Mutations in an antibody Fv against PqqD

The target was PqqD, the pyrroloquinoline quinone biosynthesis peptide chaperone from Paracoccus.

Target sequence: MTDAQTLKLDPHAVPWLPRGVRLAEDKVRGMRVLLGPERAMQLDEVGDAILTSLDGRRSVAQIAGDLGARFGAPPAEVLPDVSEFLSGLIERRLVFTTPDKPWT

Starting Fv, with its heavy chain (HC) and light chain (LC) each numbered sequentially: VH: EVQLVQSGAEVKKPGESLKISCKGSGYDYEYIFLAWVRQMPGKGLEWMGMIDVTDSNTRYSPSFQGQVTISADKSITTAYLQWSSLKASDTAMYYCARVTIFIGYSLDYWGQGTLVTVSS VL: DIVMTQTPLSSPVTLGQPASISCRSSQSLQRFNGLSTLSWLQQRPGQPPRLLIYKASNRASGVPDRFSGSGAGTDFTLKISRVEAEDVGVYYCMQRRNNTATFGGGTKVEIK

Here is the predicted structure of the unmutated complex.
């Protein structure tokens, strides 16, 4: 067991899609995809809703609150899903957060 | 279309090392997540861990953390499962499967399995 | 850890009759959009597992419509409307949240 049992992502961080990463429709396969610099990945309805919410202004916690309101779910139930999903993409450099650099 | 082809059956003695493989082909998308699943004789399925073949990002089940090594070679789209010192209790069928981590969470393609027998 | 509990452990069924398999999770599998990320796998004797159902109720490609999944949250059911000889095997439910997957203990379907 590691000590990694807490949320992996600061709920006050602001997530955003870096240059070269975008959402798209794969009309041939009838699915939503996230396009990265070297590859694409399929999205389900949850992933699409989370990534569509990224605007570079709202924090993880604010996005979870807004998704909870939209889908009729308590923010406390939404936040772990959002955090887990975004953490996976942050590790792969498909999502960045602010702050992500120290002051110079 | 997607195929996962595993390395052949192994007969080993306790204390020996072993590395088995799972080679994938026919992918629609380049993000490939592969899981290793153990099935001991007459028993159910056990999740061992998973790896993103592209960047070698690896997640282990707590029960298997430190017990095995999961690795990958992106250039040949292959994942590996490795023991440094086998025990008789490692006798099992080992499957690889593709993980759909960002859609619906399923294991939609499975390898044929690699039987590992560890006996003195 | 999310514990997955299947019942029954064994389900002997007369050919052509229905079978029903239950899976219960220790925590809700429901996502914020209302969908539950629960899968059903079939393992025929001597074969690797095969995906039958994903997202609780979606049949995988090539799966006959006599297989259906239902349920949400913590309680899920796999039904086979008319059991055929080829349906003999062990059925597993599966979930993945928080970076690890958990399987149910399995339900053996047999022809009696």
């Amino acid at each position: 067991m590691t000590d990694a049992q807490t949320l992996k992502l600061d709920p006050h961080a602001v997530p955003w899609l870096p240059r070269g990463v975008r959402l798209a429709e794969d009309k041939v396969r009838g699915m939503r995809v996230l396009l990265g610099p070297e590859r694409a990945m399929q999205l389900d309805e949850v992933g699409d809703a989370i990534l569509t919410s990224l605007d570079g202004r709202r924090s993880v916690a604010q996005i979870a609150g807004d998704l909870g309101a939209r889908f009729g779910a308590p923010p406390a139930e939404v936040l772990p899903d959002v955090s887990e999903f975004l953490s996976g993409l942050i590790e792969r450099r498909l999502v960045f957060t602010t702050p992500d650099k120290p002051w110079t | 279309e997607v195929q996962l082809v595993q390395s052949g059956a192994e007969v080993k003695k306790p204390g020996e090392s072993l590395k088995i493989s799972c080679k994938g082909s026919g992918y629609d998308y380049e993000y490939i997540f592969l899981a290793w699943v153990r099935q001991m004789p007459g028993k159910g399925l056990e999740w061992m861990g998973m790896i993103d073949v592209t960047d070698s990002n690896t997640r282990y089940s707590p029960s298997f953390q430190g017990q095995v090594t999961i690795s990958a070679d992106k250039s040949i789209t292959t994942a590996y499962l490795q023991w440094s010192s086998l025990k008789a209790s490692d006798t099992a069928m080992y499957y690889c499967a593709r993980v759909t981590i960002f859609i619906g969470y399923s294991l939609d393609y499975w390898g044929q399995g690699t039987l590992v027998t560890v006996s003195s | 850890d999310i514990v997955m509990t299947q019942t029954p452990l064994s389900s002997p069924v007369t050919l052509g009759q229905p079978a029903s398999i239950s899976c219960r999770s220790s925590q809700s599998l429901q996502r914020f959009n209302g969908l539950s990320t629960l899968s059903w796998l079939q393992q025929r004797p001597g074969q690797p597992p095969r995906l039958l159902i994903y997202k609780a109720s979606n049949r995988a490609s090539g799966v006959p419509d006599r297989f259906s999944g239902s349920g949400a949250g913590t309680d899920f059911t796999l039904k086979i409307s008319r059991v055929e000889a080829e349906d003999v095997g062990v059925y597993y439910c599966m979930q993945r949240r928080n970076n690890t997957a958990t399987f149910g203990g399995g339900t053996k379907v047999e022809i009696k």

All structures and outcomes here were computed by predicting each complex and assessing its interface, and none was measured.

Round 1 tried HC D28Y, and predicted affinity decreased. HC Asp28, in CDR-H1, had rested against target Arg29, whereas the variant could not be placed reliably on the target. A small acid suits a neighbouring arginine, so losing the charge may have mattered.

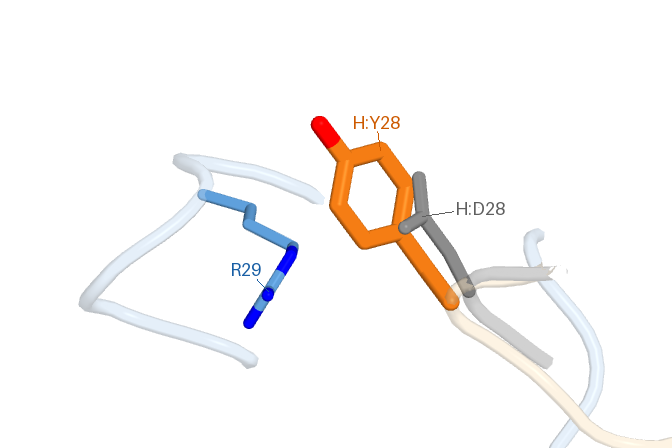
HC D28Y beside target Arg29, with the old side chain gray, the new one orange and target residues blue. Dashes in these pictures mark polar contacts in a single prediction; only those that persist from model to model count as bonds in the text.

In round 2, HC Y29V with HC Y31R underperformed in silico. HC Tyr29 had hydrogen-bonded to target Asp26 and touched Met31, Val33, Ala40 and Gln42. HC Tyr31 had hydrogen-bonded to target Arg39 and lain against Met41 and Arg92. No dependable complex emerged. Valine offers less surface than tyrosine, and the new arginine could have been repelled by the target's arginines, so either mutation might have been responsible.

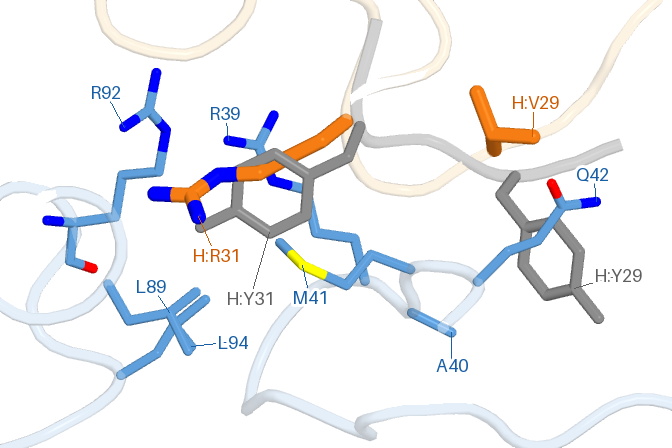
HC Y29V and HC Y31R laid onto the earlier pose, near target Arg39, Met41, Gln42 and Arg92.

The modelled interface deteriorated with HC T54R in round 3. HC Thr54, in CDR-H2, had formed a hydrogen bond with target Arg39. The variant's placement was uncertain, but a long, positive side chain plausibly fitted poorly beside that arginine.

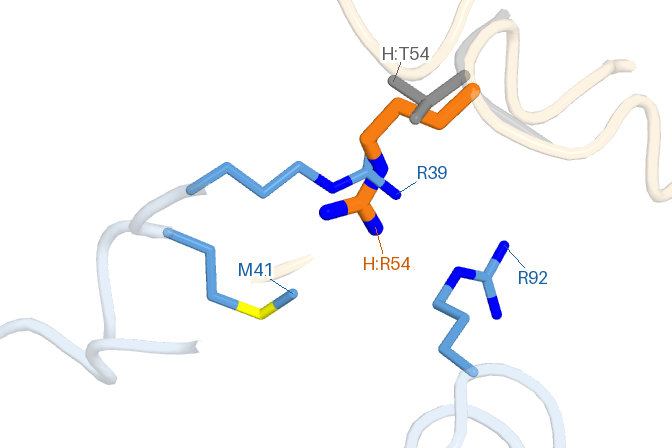
HC T54R laid onto the earlier pose, with target Arg39, Met41 and Arg92.

Round 4 introduced LC N33L, which decreased predicted affinity. LC Asn33, in CDR-L1, had sat against Val46 and Phe71 on the target's helices. Leucine might seem a natural partner for these hydrophobic residues, and with no reliable structure for the variant, the contacts left the loss unexplained.

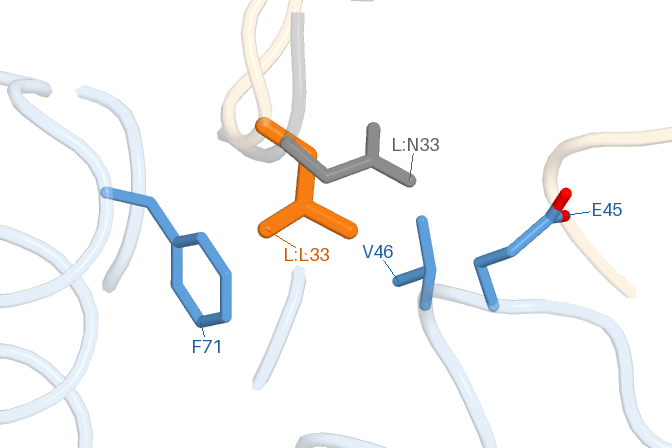
LC N33L with target Glu45, Val46 and Phe71.

LC F32V underperformed in silico in round 5. The ring of LC Phe32 had nestled among target Val46, Ile50, Leu67, Phe71, Val78 and Asp81, a mostly hydrophobic helical patch. The prediction gave no clear binding mode for the variant. Valine is also hydrophobic, but was probably too short to fill this space.

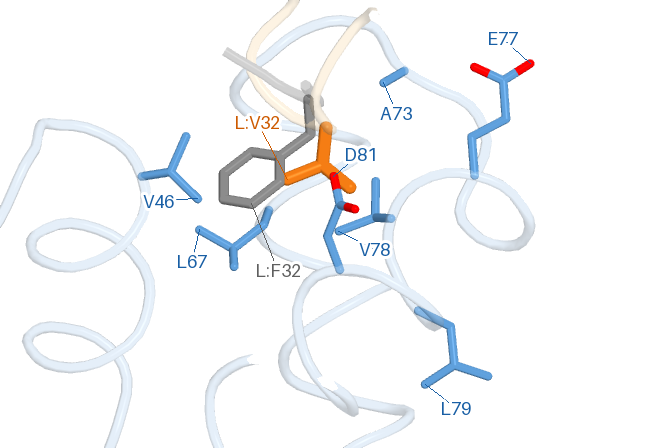
LC F32V laid onto the earlier pose, among target Val46, Leu67, Val78 and Asp81.

Round 6 combined LC R31Y with LC N33D, and the modelled interface deteriorated. LC Arg31 had touched target Val46 and made a salt bridge with Asp81, which tyrosine cannot do. Aspartate at LC position 33 would also bring a charge next to target Val46 and Phe71. The new contacts were uncertain, and the two effects could not be separated.

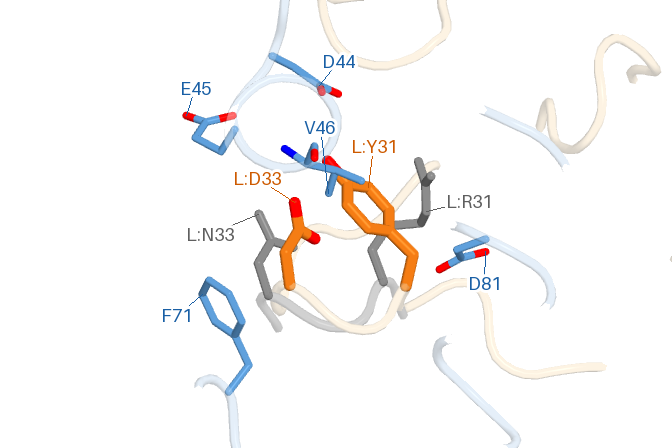
LC R31Y and LC N33D laid onto the earlier pose, with target Glu45, Val46, Phe71 and Asp81.

With HC E30R and LC F32Y in round 7, predicted affinity decreased. HC Glu30 had lain against target Arg39, so reversing its charge risked repulsion. Tyrosine kept the ring of LC Phe32 but added a hydroxyl, which is costly to bury in a hydrophobic patch. Both remained only possibilities, since the complex was not predicted with confidence.

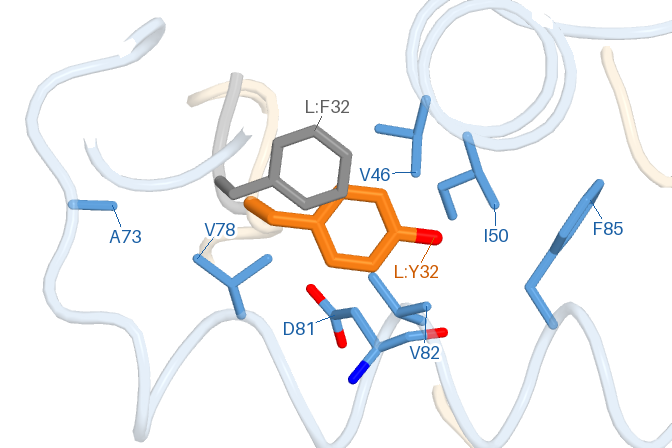
LC F32Y laid onto the earlier pose, near target Val46, Ile50, Val78 and Phe85.

Round 8 tried HC Y31E, and the modelled interface improved. HC Tyr31 had contacted target Arg39, Met41 and Arg92. The glutamate kept the Met41 contact and hydrogen-bonded to the backbone of target Gln42, on a strand. It made no salt bridge with either arginine, so the benefit may have come from the backbone bond or from adjustments nearby. HC Asp55 gained a salt bridge with target Arg92, and HC Phe102 reached target Leu43. Meanwhile HC Ile103 lost touch with target Leu43 and Asp44, and HC Gly104 lost its backbone hydrogen bond to that aspartate. This variant became the best design so far.

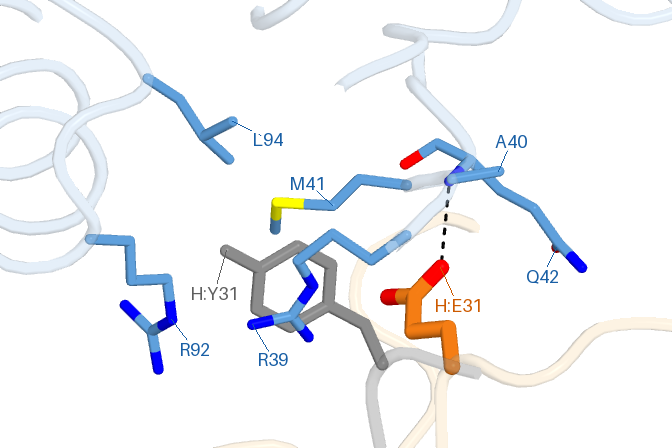
HC Y31E with target Arg39, Met41, Gln42 and Arg92.

Round 9 repeated LC F32V on this new background, and predicted affinity decreased sharply. Once more the variant could not be positioned with any certainty. Two losses from the same single mutation suggested that the patch around target Val46, Leu67 and Phe71 needed the larger ring.

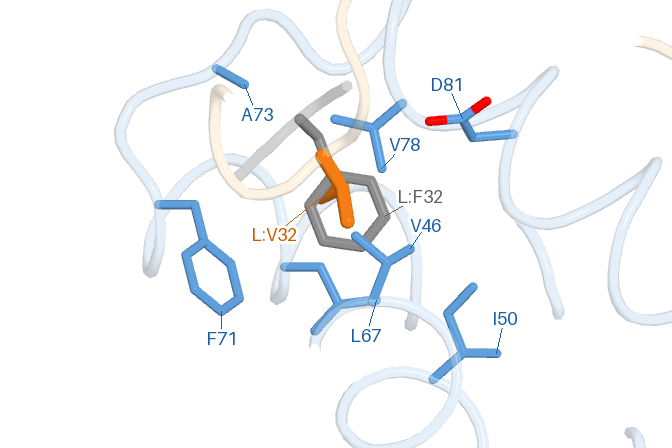
LC F32V among target Val46, Ile50, Leu67, Phe71 and Val78.

In round 10, HC E31W with HC D52Y underperformed in silico by a wide margin. HC Glu31 had bonded to the backbone of target Gln42, and HC Asp52 had formed salt bridges with target Arg39 and Arg92. There was no trustworthy model of the new contacts, but exchanging both acids for bulky aromatics presumably sacrificed these polar interactions.

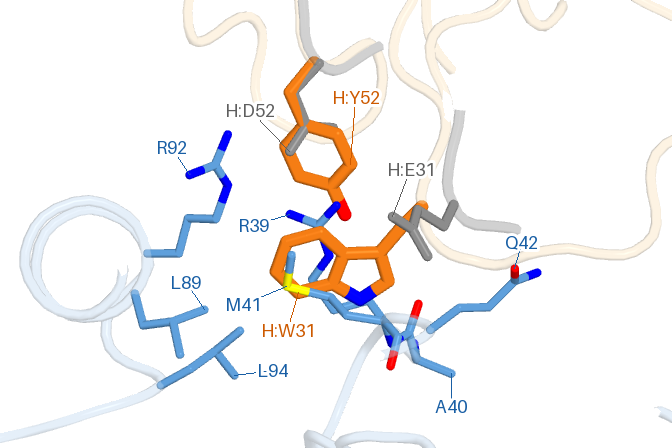
HC E31W and HC D52Y laid onto the earlier pose, with target Arg39, Met41, Gln42 and Arg92.

LC L35T, in round 11, greatly increased predicted affinity. Leucine and threonine alike only grazed target Glu45, so direct contacts did not explain the size of the change. Elsewhere, LC Arg31 gained a salt bridge with target Glu45, and HC Phe102 lost its contact with target Leu43. A smaller, polar residue may have helped CDR-L1 settle beside this acidic surface. The mutation was carried forward with HC Y31E.

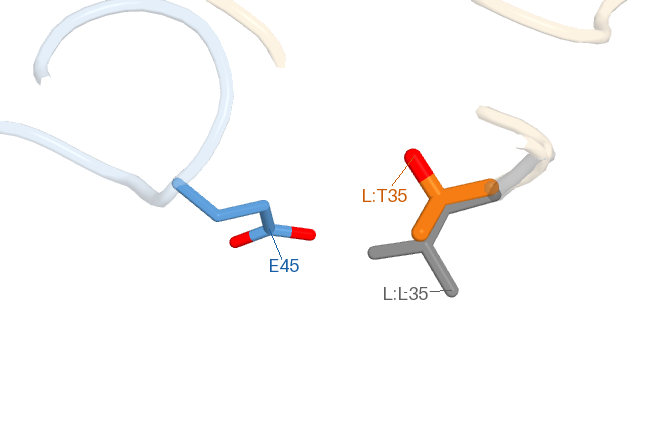
LC L35T beside target Glu45.

Round 12 paired HC T54D with LC N33L, and the modelled interface deteriorated markedly. HC Asp54 made a salt bridge with target Arg39, which the threonine had simply touched, but HC Asp55 lost its own bridge to that arginine. LC Leu33 still lay against target Val46 and Phe71 but lacked the hydrogen bond that the asparagine by then made to Glu45. LC Arg31 also gave up bridges to target Asp44 and Glu45 while gaining one to Asp81. The new salt bridges thus seemed to come at the expense of existing ones.

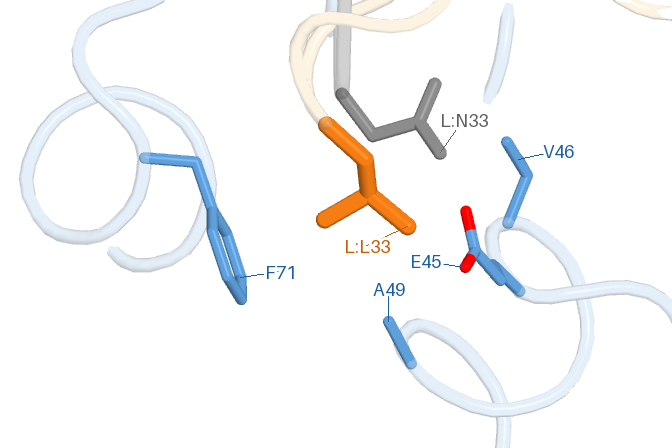
LC N33L with target Glu45, Val46, Ala49 and Phe71.

Predicted affinity decreased steeply with HC E31R in round 13. The glutamate had engaged target Met41 and Gln42, but the variant was modelled in a different pose. There, HC Arg31 lay against target Arg70 and Phe71, sharing a backbone hydrogen bond with Arg70 while bringing like charges together. A positive residue was probably unwelcome at the original site, near target Arg39 and Arg92.

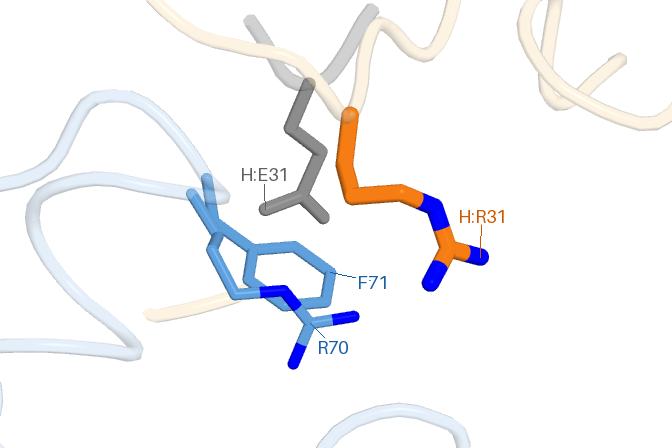
HC E31R with the old binder laid onto the new pose, beside target Arg70 and Phe71.

Round 14 tested HC E31F with HC D52T, which strongly underperformed in silico. As in round 10, the acids that had engaged target Gln42, Arg39 and Arg92 were removed, and no convincing complex was predicted. Since threonine is small, lost polar contacts offered a better common explanation than crowding at HC position 52.

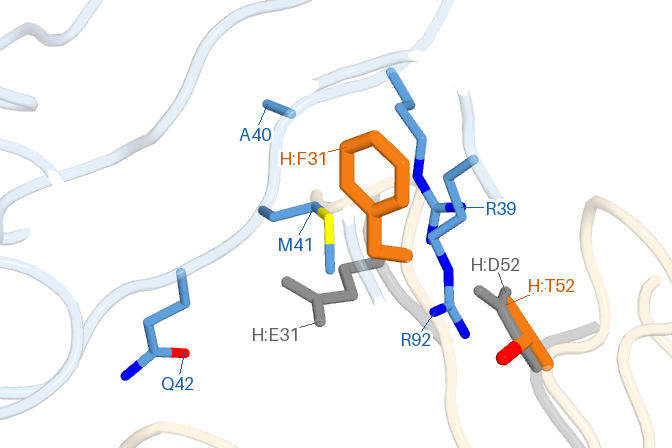
HC E31F and HC D52T laid onto the earlier pose, with target Arg39, Met41, Gln42 and Arg92.

LC N98G left predicted affinity essentially unchanged in round 15. In the best design so far, LC Asn98 of CDR-L3 touched target Met1 and hydrogen-bonded to its backbone, whereas the glycine only brushed target Glu84. Chain ends are often mobile, so that bond may have been worth little. The asparagine was retained.

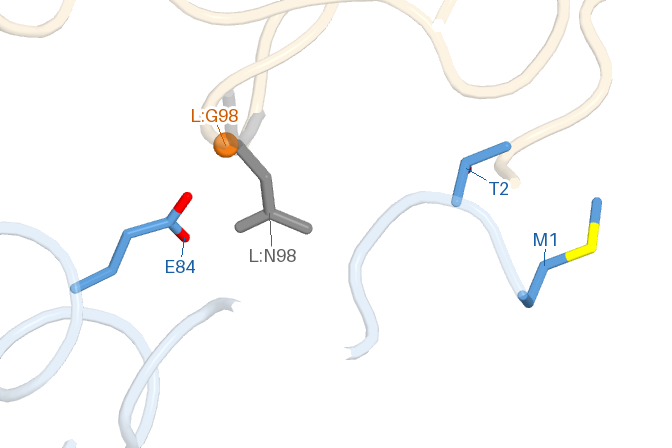
LC N98G with target Met1, Thr2 and Glu84.

In round 16, HC E31Y came with HC I101P, and the modelled interface deteriorated. The restored tyrosine touched target Met41 and Gln42 but lacked the glutamate's hydrogen bond to the backbone. In CDR-H3, HC Ile101 had leaned on target Asp44, while the proline hardly reached target Gln42. The result agreed with round 8, although the proline could also have contributed.

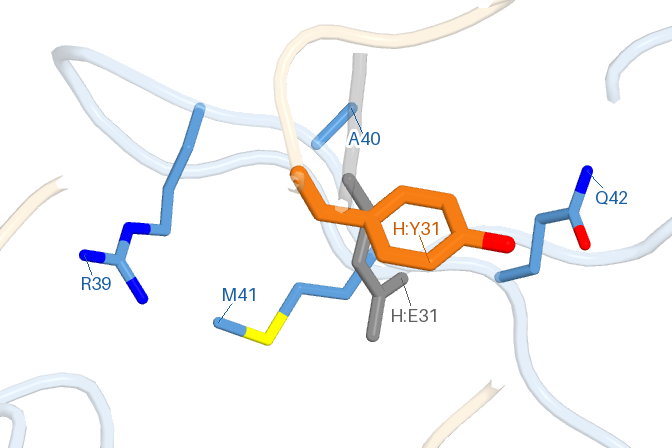
HC E31Y with target Arg39, Ala40, Met41 and Gln42.

HC Y29I and LC N33Y together caused a large decrease in predicted affinity in round 17. HC Tyr29 had contacted target Asp26, Arg29 and Val33, and the isoleucine lay against Ala40 and Gln42 instead. LC Tyr33 stayed beside target Val46 and Phe71 but lost the hydrogen bond to Glu45, and LC Arg31 lost its salt bridge to that glutamate. This echoed round 12 and hinted that the polar role of LC Asn33 mattered, though neither mutation was isolated.

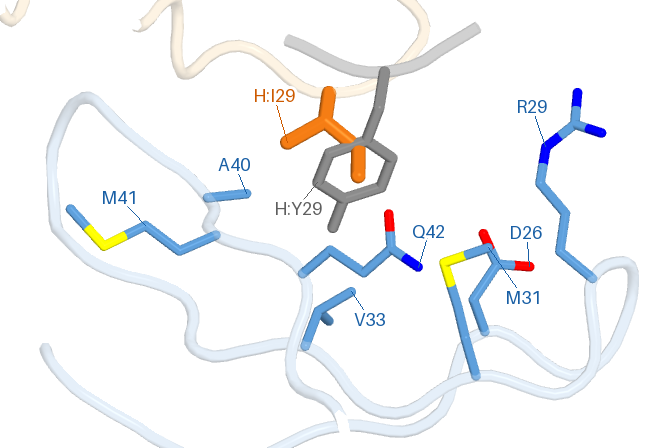
HC Y29I among target Asp26, Arg29, Val33, Ala40 and Gln42.

Round 18 combined HC G104H with LC T37K, and the variant outperformed the best design so far in silico. LC Thr37 had made no consistent contact, whereas the longer, positive lysine formed a salt bridge with target Glu84. HC Gly104 had skimmed target Asp44, and the histidine found no lasting partner on the target. Nearby, HC Phe102 gained a backbone-to-backbone hydrogen bond with target Asp44, and HC Tyr105 also hydrogen-bonded to that residue. In the framework, HC Lys74 gained a salt bridge with target Glu38, while LC Arg31 and LC Lys55 lost theirs to target Glu45. The new lysine offered the most direct explanation, but the histidine might have reshaped CDR-H3. Both mutations were kept.

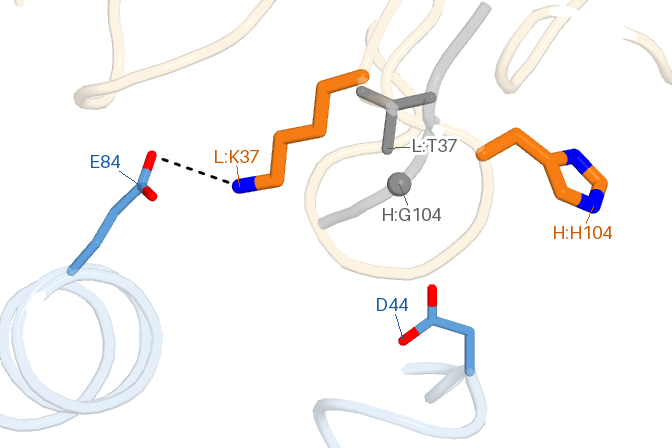
LC T37K and HC G104H with target Asp44 and Glu84.

The best design overall came from round 18 and carried HC Y31E, HC G104H, LC L35T and LC T37K. It far outperformed the starting Fv in silico, and its interface was predicted with confidence.

Final sequence: VH: EVQLVQSGAEVKKPGESLKISCKGSGYDYEEIFLAWVRQMPGKGLEWMGMIDVTDSNTRYSPSFQGQVTISADKSITTAYLQWSSLKASDTAMYYCARVTIFIHYSLDYWGQGTLVTVSS VL: DIVMTQTPLSSPVTLGQPASISCRSSQSLQRFNGTSKLSWLQQRPGQPPRLLIYKASNRASGVPDRFSGSGAGTDFTLKISRVEAEDVGVYYCMQRRNNTATFGGGTKVEIK

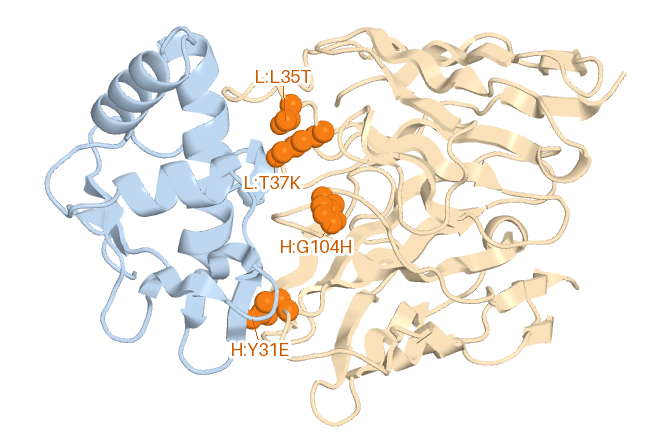
The whole final complex, with the target pale blue, the binder pale orange and side chains that differ from the start as orange spheres.

Taken together, the predictions favored aromatic anchors surrounded by complementary charges. LC Phe32 occupied the target's helical patch of Val46, Ile50, Leu67, Phe71 and Val78. HC Phe102, which was never varied, lay against target Met41, Phe85 and Leu89, and HC Tyr29 hydrogen-bonded to target Asp26. Acids suited the target's arginines, with HC Asp28 and HC Glu30 facing Arg29, HC Asp52 facing Arg39 and Arg92, and HC Asp55 facing Arg39. Positive side chains suited its acidic regions, with LC Arg31 and LC Lys55 at Asp44, LC Arg97 at Asp81 and Glu84, LC Lys37 at Glu84, and HC Arg59 at Glu91.

Single mutations gave the clearest evidence, and there the predictions favored aspartate, glutamate and threonine at HC positions 28, 31 and 54, and phenylalanine, asparagine and threonine at LC positions 32, 33 and 35. They disfavored placing arginine near target Arg39 and Arg92, exchanging the HC interface acids for aromatics, shrinking LC Phe32, and replacing LC Asn33 with a larger, more hydrophobic side chain.